# Editing a minibinder against Leptonema PilZ

Our target was the type IV pilus assembly protein PilZ from Leptonema, or possibly one domain of it, and its partner was an 85-residue minibinder. All the structures you will hear about were modelled, and every effect on binding is a prediction drawn from them, with nothing measured.

The target sequence: MDPSERRRFPRADLVFRVRYRSIRSAIPAPDAGQLSRAEGRDISLGGVSFRRTDEIQAGEVLHMSFYFDELPGEISAVGRIVRIWDEPGEQLVAVRFTVIDPDDCSILATYIRQFELQSEP

The starting binder: MEIEYNGMIYPYEVKEEDGGLVIRVLADVDAKDVTKELRADTLVVMALLAYQLPDEYLEAKLFRVIFPFLGGEAVVRNIPRENLQ

Predicted starting complex, target first:
């Protein structure tokens, strides 16, 4: 895969948290009150990566909520896991978005742009 | 046609319109009664509907899902290409 295609949208090195659950998992998941939680790694309008903390697999569909300290609410998206890979002491997950809540998409786009302007000359 | 998610049934129609594919959800919900939880559930329903359609529709046409009770429409992107590694 061409790296430029994988990174179509600008990425931001933001501190954020992810809560998620698998939509197509047949495994008896924790009830709705115990969503999986993970530390985010990077996010764009096309996808997200985060630290794996659960038994999810490539190809699974996730319903995700992202929490940023500077935003008052959550940003919600649904996407499919496209990659899981190992790093020393942890595994990482990459998810490509299929849909982002339309209102949240505008908020995320604005937030990423503002972060990039503050972080780049 | 219909799809069930999180204990709720979403009847829908699929039609070709404006050079694309449009799904209209027919659920009987007043827009003023839409909760955050229902809005979150509709996000999942949009994705699930996209995944259930034949690839020929997704490859050839703009795909839209309309929830009249949300006061607007969302555009669901086509299924990603297989060459992402």
């Amino acid at each position: 895969m061409d790296p430029s295609e994988r990174r179509r949208f600008p990425r931001a090195d933001l501190v954020f948290r992810v809560r998620y659950r698998s939509i197509r998992s047949a495994i008896p998941a924790p009830d709705a009150g115990q969503l999986s939680r993970a530390e985010g790694r990077d996010i764009s309008l096309g996808g997200v990566s985060f630290r794996r903390t659960d038994e999810i697999q490539a190809g699974e569909v996730l319903h995700m909520s992202f929490y940023f300290d500077e935003l008052p609410g959550e940003i919600s998206a649904v996407g499919r896991i496209v990659r899981i890979w190992d790093e020393p002491g942890e595994q990482l997950v990459a998810v490509r978005f299929t849909v982002i809540d339309p209102d949240d998409c505008s908020i995320l786009a604005t937030y990423i742009r503002q972060f990039e302007l503050q972080s780049e000359p | 046609m219909e799809i069930e998610y999180n204990g709720m049934i979403y009847p829908y129609e699929v039609k070709e319109e404006d050079g694309g594919l449009v799904i209209r959800v027919l659920a009987d919900v007043d827009a003023k009664d839409v909760t955050k939880e229902l809005r979150a559930d509709t996000l999942v329903v949009m994705a699930l509907l996209a995944y259930q359609l034949p690839d020929e529709y997704l490859e050839a046409k703009l795909f839209r899902v309309i929830f009249p009770f949300l006061g607007g429409e969302a555009v669901v992107r086509n299924i990603p290409r297989e060459n992402l590694q």

The site lay mostly on the target's strands, including R21, V61, H63, V78, R80, T98 and V99. Beside these were I23 and D101 in loops, and P102 and D103 in a helix. The binder met this surface mainly with its first helix, with additional contacts from Y5 on its first strand and P80 on its fifth.

Each trial made one edit to the running best, which at first was the starting design.

## Trial 1: V76I

We begin with V76I, which left predicted binding about the same. On the binder's fifth strand, valine only grazed target T98, and so did isoleucine. The extra carbon apparently found little to do, and valine stayed.

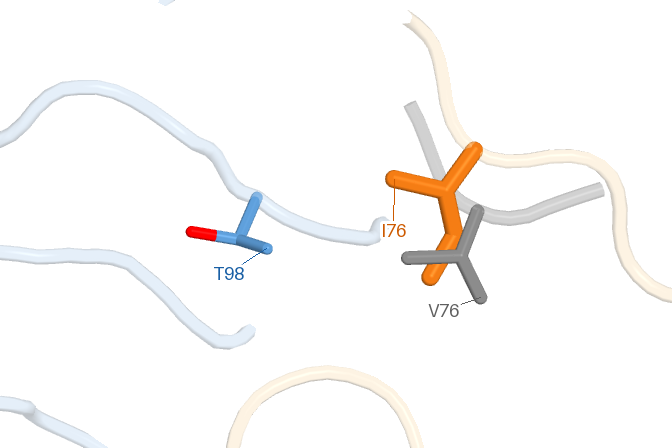
V76I beside target T98, with the old side chain gray, the new one orange and target residues blue, as in all the close-ups. Each close-up shows one of several predicted models, with close polar atoms joined by dashes; the text goes by what most predictions agree on, which may be fewer bonds.

## Trial 2: L48Y

L48Y was predicted to impair binding severely. This leucine in the binder's first helix had no consistent contact with the target, yet with tyrosine there the complex could not be modelled with confidence. Perhaps the larger ring crowded its surroundings, but the contacts cannot tell us. The edit was dropped.

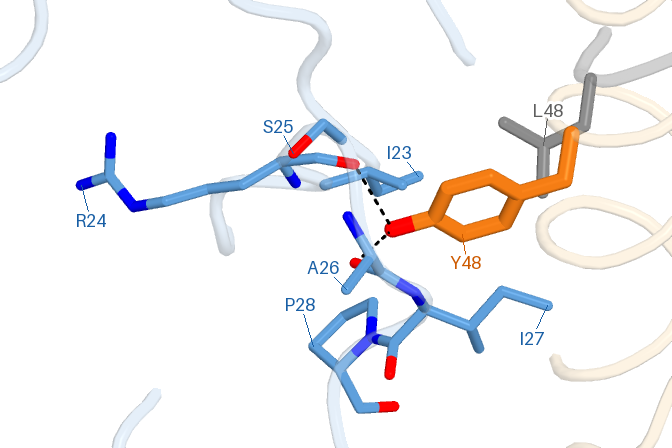
L48Y with target residues I23 through P28.

## Trial 3: Y5V

Y5V scored far below the running best. The binder's tyrosine had hydrogen-bonded to target R21 and rested against I23, whereas the valine version yielded no reliable pose. Valine has neither the reach nor the hydroxyl, and either loss could have mattered. Tyrosine remained.

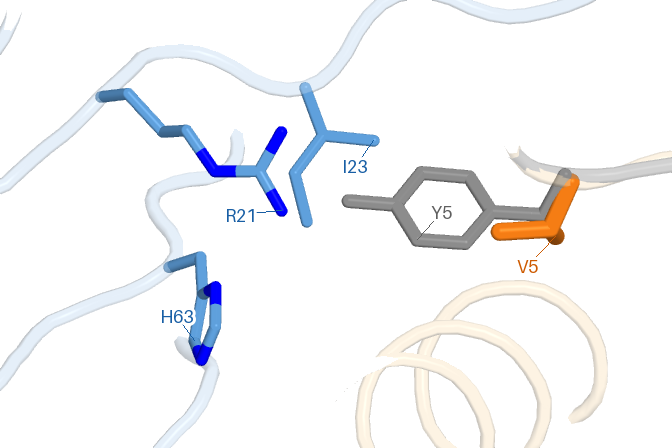
Y5V with target R21, I23 and H63.

## Trial 4: Y51R

With Y51R, the modelled interface deteriorated sharply. From the binder's first helix, tyrosine had lain against target V61, R80 and T98, also hydrogen-bonding to T98. Arginine gave no trustworthy placement and was discarded. Plausibly, a flexible, positive side chain next to target R80 was a poor substitute for the ring.

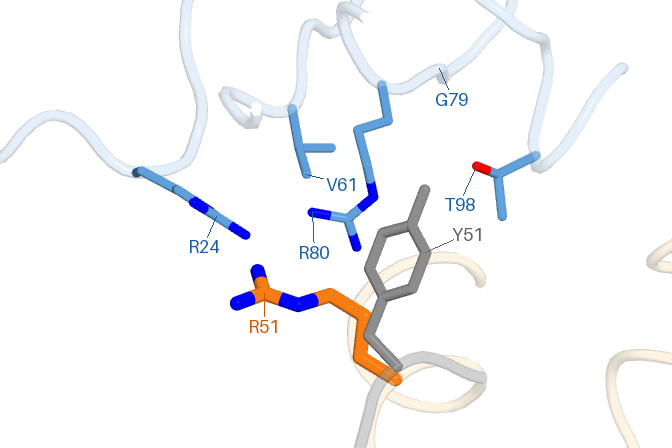
Y51R with target R24, V61, G79, R80 and T98.

## Trial 5: Q85R

Q85R was predicted to improve binding. At the binder's C-terminus, glutamine had brushed target V82, and arginine brushed target R80 instead. The pose shifted, bringing binder V76 against target V99 and breaking the salt bridge from binder R39 to target D103. The arginine's faint contact does not explain the gain, but this design became the running best.

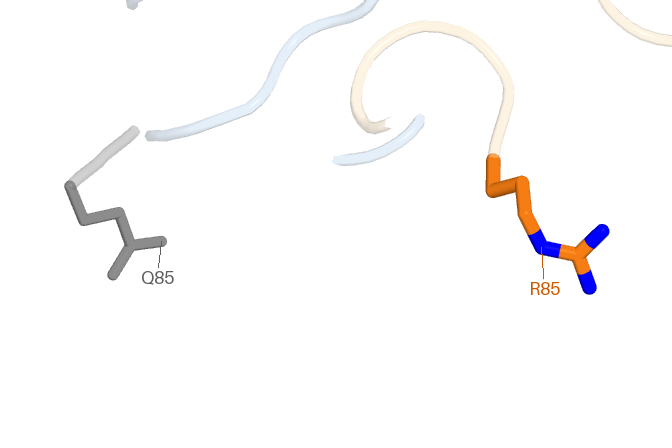
Q85R, with the old binder laid onto the new pose and no target residue near enough to draw.

## Trial 6: R77V

R77V scored far above the running best and was carried forward. Arginine, on the binder's fifth strand, had made no lasting target contact, while valine nestled against target V99 and P102. A compact hydrophobic side chain probably suited those nonpolar neighbours better than a long, charged one.

The pose moved again. Binder R39 formed salt bridges with both target D101 and D103, and binder K36 met target E74, while binder L43 left target S76, A77 and V78.

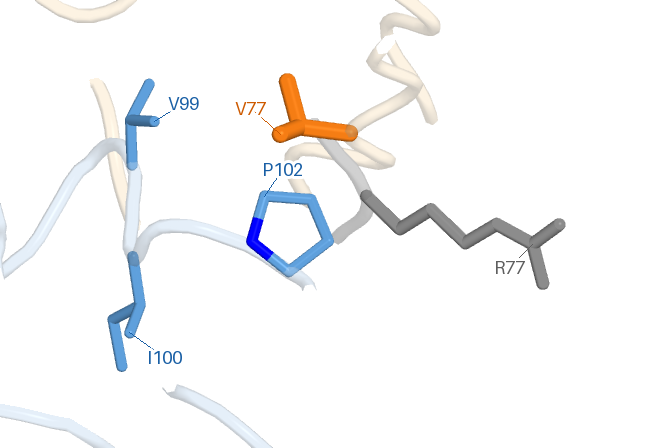
R77V with target V99, I100 and P102, the old binder laid onto the new pose.

## Trial 7: D41S

The modelled interface deteriorated greatly with D41S. In the running best, this aspartate in the binder's first helix formed a salt bridge with target R21. Serine, short and neutral, held no regular target contact, and binder A40 also lost target H63. The missing charge pair was the likely cause, and aspartate was retained.

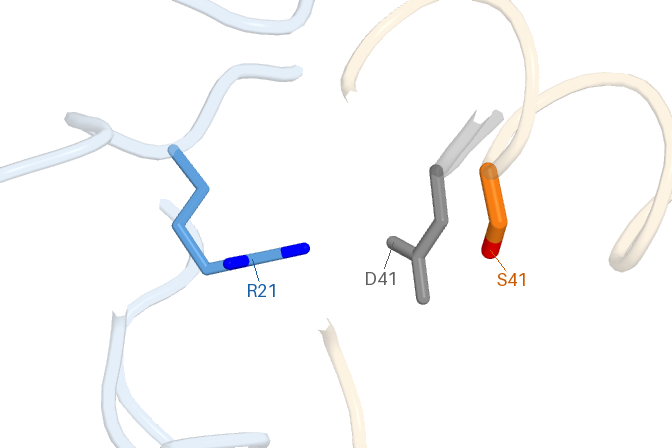
D41S with target R21.

## Trial 8: D41E

D41E scored about level with the running best. Glutamate preserved the salt bridge to target R21, and binder K36 gained bridges to target D101 and D104, without a net benefit. Taken with serine, this suggested that negative charge mattered more here than exact length. The running best kept its aspartate.

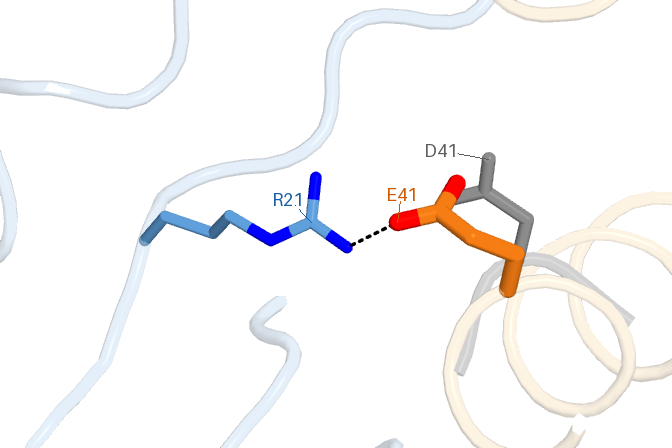
D41E with target R21.

## Trial 9: A47T

A47T was predicted to impair binding heavily. Alanine on the binder's first helix had sat against target V78 and T98. Threonine touched V78 and I23 instead, and the pose shifted. Despite some new polar contacts, binder Y5, K36 and A40 lost their packing on target I23, E74 and H63, respectively. There may have been too little room for a branched side chain, and alanine stayed.

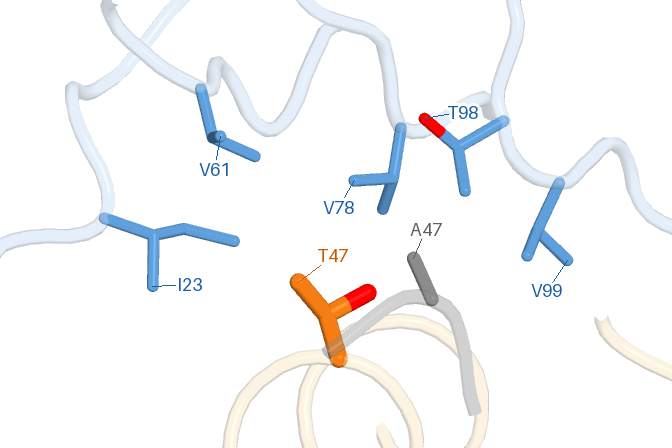
A47T with target I23, V61, V78, T98 and V99.

## Trial 10: V44W

V44W scored well below the running best, by a large margin, and was rejected. Like valine, tryptophan on the binder's first helix touched target I23 and H63, so look at the neighbours. Binder Y5 came off I23 and A40 off H63, while binder L43 traded target D101 for S76, A77 and V78. The bulky ring seems to have kept its own partners at the expense of the surrounding fit.

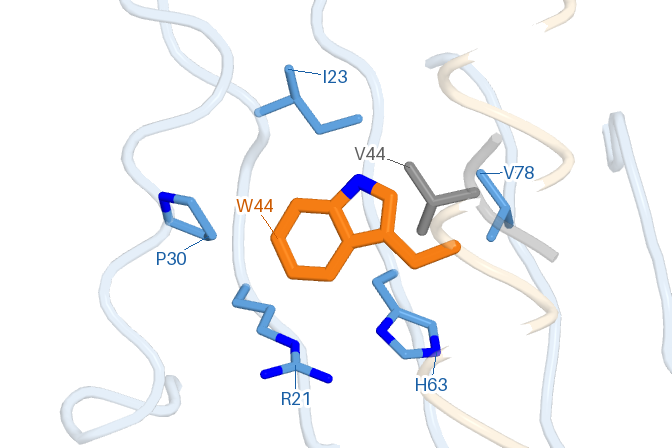
V44W with target R21, I23, P30, H63 and V78.

## Trial 11: V76W

Under V76W, the modelled interface deteriorated badly. Binder V76 now only skimmed target P102, and tryptophan did no more. Some contacts appeared elsewhere, but binder R39 lost its salt bridges to target D101 and D103, and binder K36 left target E74. Isoleucine had been tolerated in the starting design, so the much greater bulk may have disturbed the fit indirectly. Valine remained.

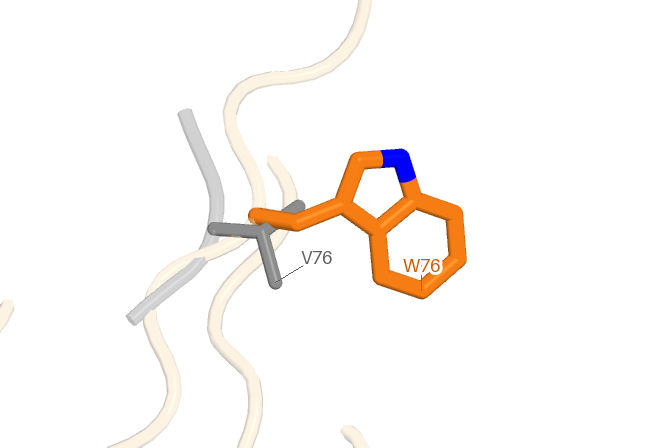
V76W, with no target residue close enough to be drawn.

## Trial 12: Y51L

Y51L was predicted to impair binding greatly and was set aside. The binder's leucine still reached target V61 and T98, but lacked tyrosine's packing against R80 and its hydrogen bond to T98. Binder Y5, K36 and A40 lost packing contacts as well. Hydrophobicity alone appeared insufficient here.

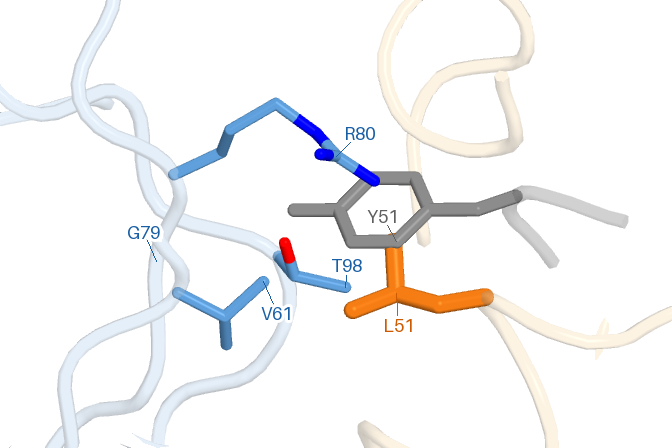
Y51L with target V61, G79, R80 and T98.

## Trial 13: Y51N

Y51N scored below the running best, a plain loss, so tyrosine stayed. The binder's asparagine made only glancing contact with target R80 and T98, giving up V61 and the hydrogen bond. All three replacements lacked tyrosine's pairing of ring and hydroxyl, which may be why all fell short. The contacts do not explain why asparagine cost less than leucine.

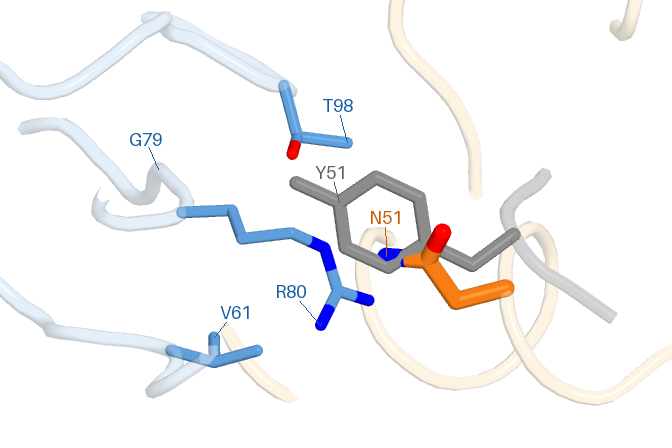
Y51N with target V61, G79, R80 and T98.

## Trial 14: V77A

The modelled interface deteriorated steeply with V77A. Where the binder's valine had fitted against target V99 and P102, alanine scarcely reached V99. So removing arginine was probably only part of the earlier gain, and the position also needed enough nonpolar volume to meet the target. Valine was kept.

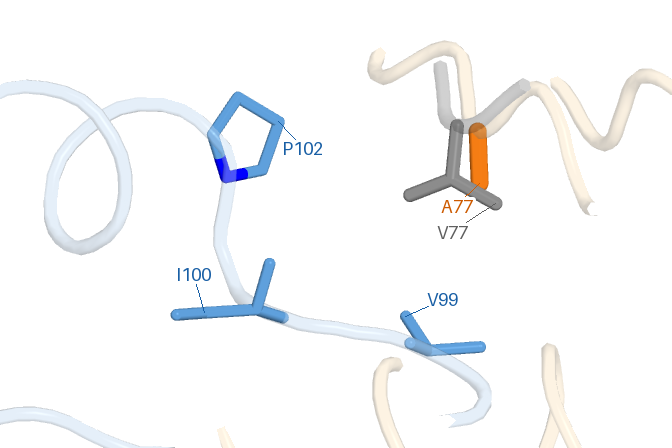
V77A with target V99, I100 and P102.

## Trial 15: L43V

L43V was predicted to impair binding and was not adopted. On the binder's first helix, both side chains touched target V99 and D101. New contacts formed with target R96 and V99, but binder Y5, K36 and A40 lost packing partners. The shorter valine may have changed how the helix sat, though its own contacts offer no clear explanation.

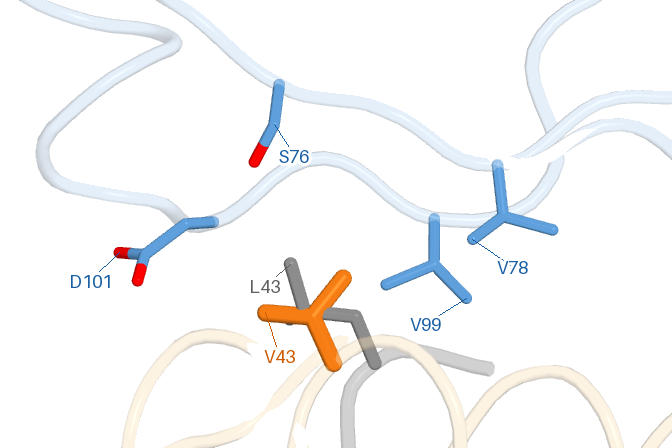
L43V with target S76, V78, V99 and D101.

## Trial 16: V44Y

V44Y scored far below the running best, and valine stayed. The binder's tyrosine retained contact with target I23 and H63, but, as with tryptophan, binder Y5 lost I23 and A40 lost H63. Binder A47 also parted from target T98. Both aromatic replacements pointed to limited space here.

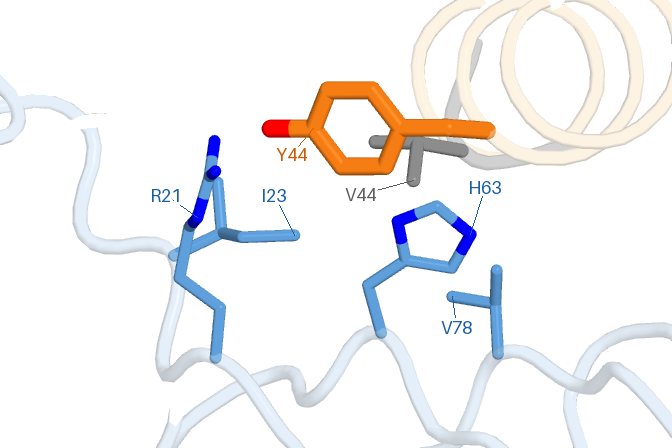
V44Y with target R21, I23, H63 and V78.

## Trial 17: R39F

With R39F, the modelled interface deteriorated severely. Arginine on the binder's first helix had bridged target D101 and D103, while phenylalanine found no stable partner. Binder L43 also lost D101, and binder V77 lost target P102. An uncharged ring presumably could not hold this acidic patch, and the edit was rejected.

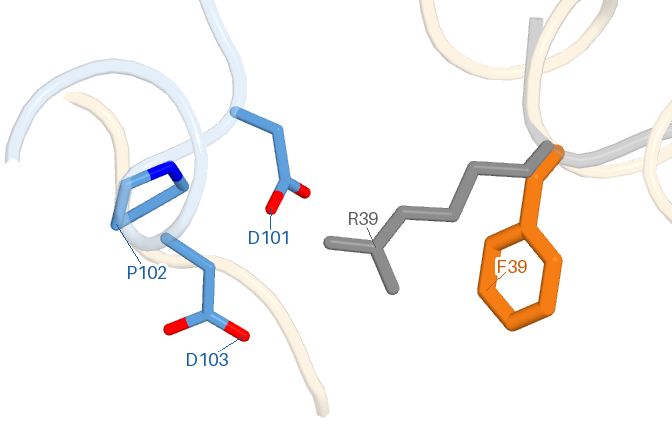
R39F with target D101, P102 and D103.

## The overall best design

The best design came from trial 6 and carried Q85R and R77V. It scored far above the start, and its interface was predicted with confidence.

Its sequence: MEIEYNGMIYPYEVKEEDGGLVIRVLADVDAKDVTKELRADTLVVMALLAYQLPDEYLEAKLFRVIFPFLGGEAVVVNIPRENLR

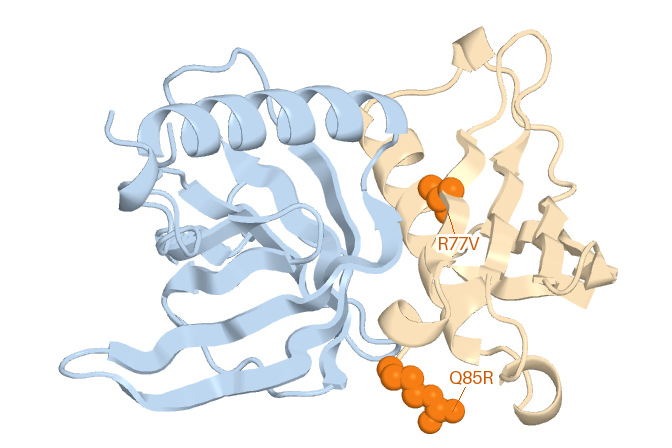
The whole final complex, target in pale blue and binder in pale orange, with side chains that differ from the start as orange spheres.

## What this target wants from a binder

So what did the predictions favor? At the centre was a helix carrying close-fitting nonpolar side chains: binder L43 against target V99 and D101, V44 against I23 and H63, and A47 against V78 and T98. Beside it, a strand supplied binder V77, compact but large enough to reach target V99 and P102.

Around that core, the models favored complementary charges, with arginine at binder 39 for target D101 and D103, and aspartate or glutamate at binder 41 for target R21. They also favored two tyrosines that both packed and hydrogen-bonded, binder Y5 at target I23 and R21, and binder Y51 at target V61, R80 and T98. Arginine at binder 85 helped for reasons that remained unclear, since its final hydrogen bond to target R96 used its backbone.

The predictions argued against large aromatics at binder 44, 48 and 76, threonine at 47, shortening 43 or 77, and giving up either tyrosine or the charges at 39 and 41. Above all, they favored side chains that reached their target partners while leaving their neighbours' contacts intact.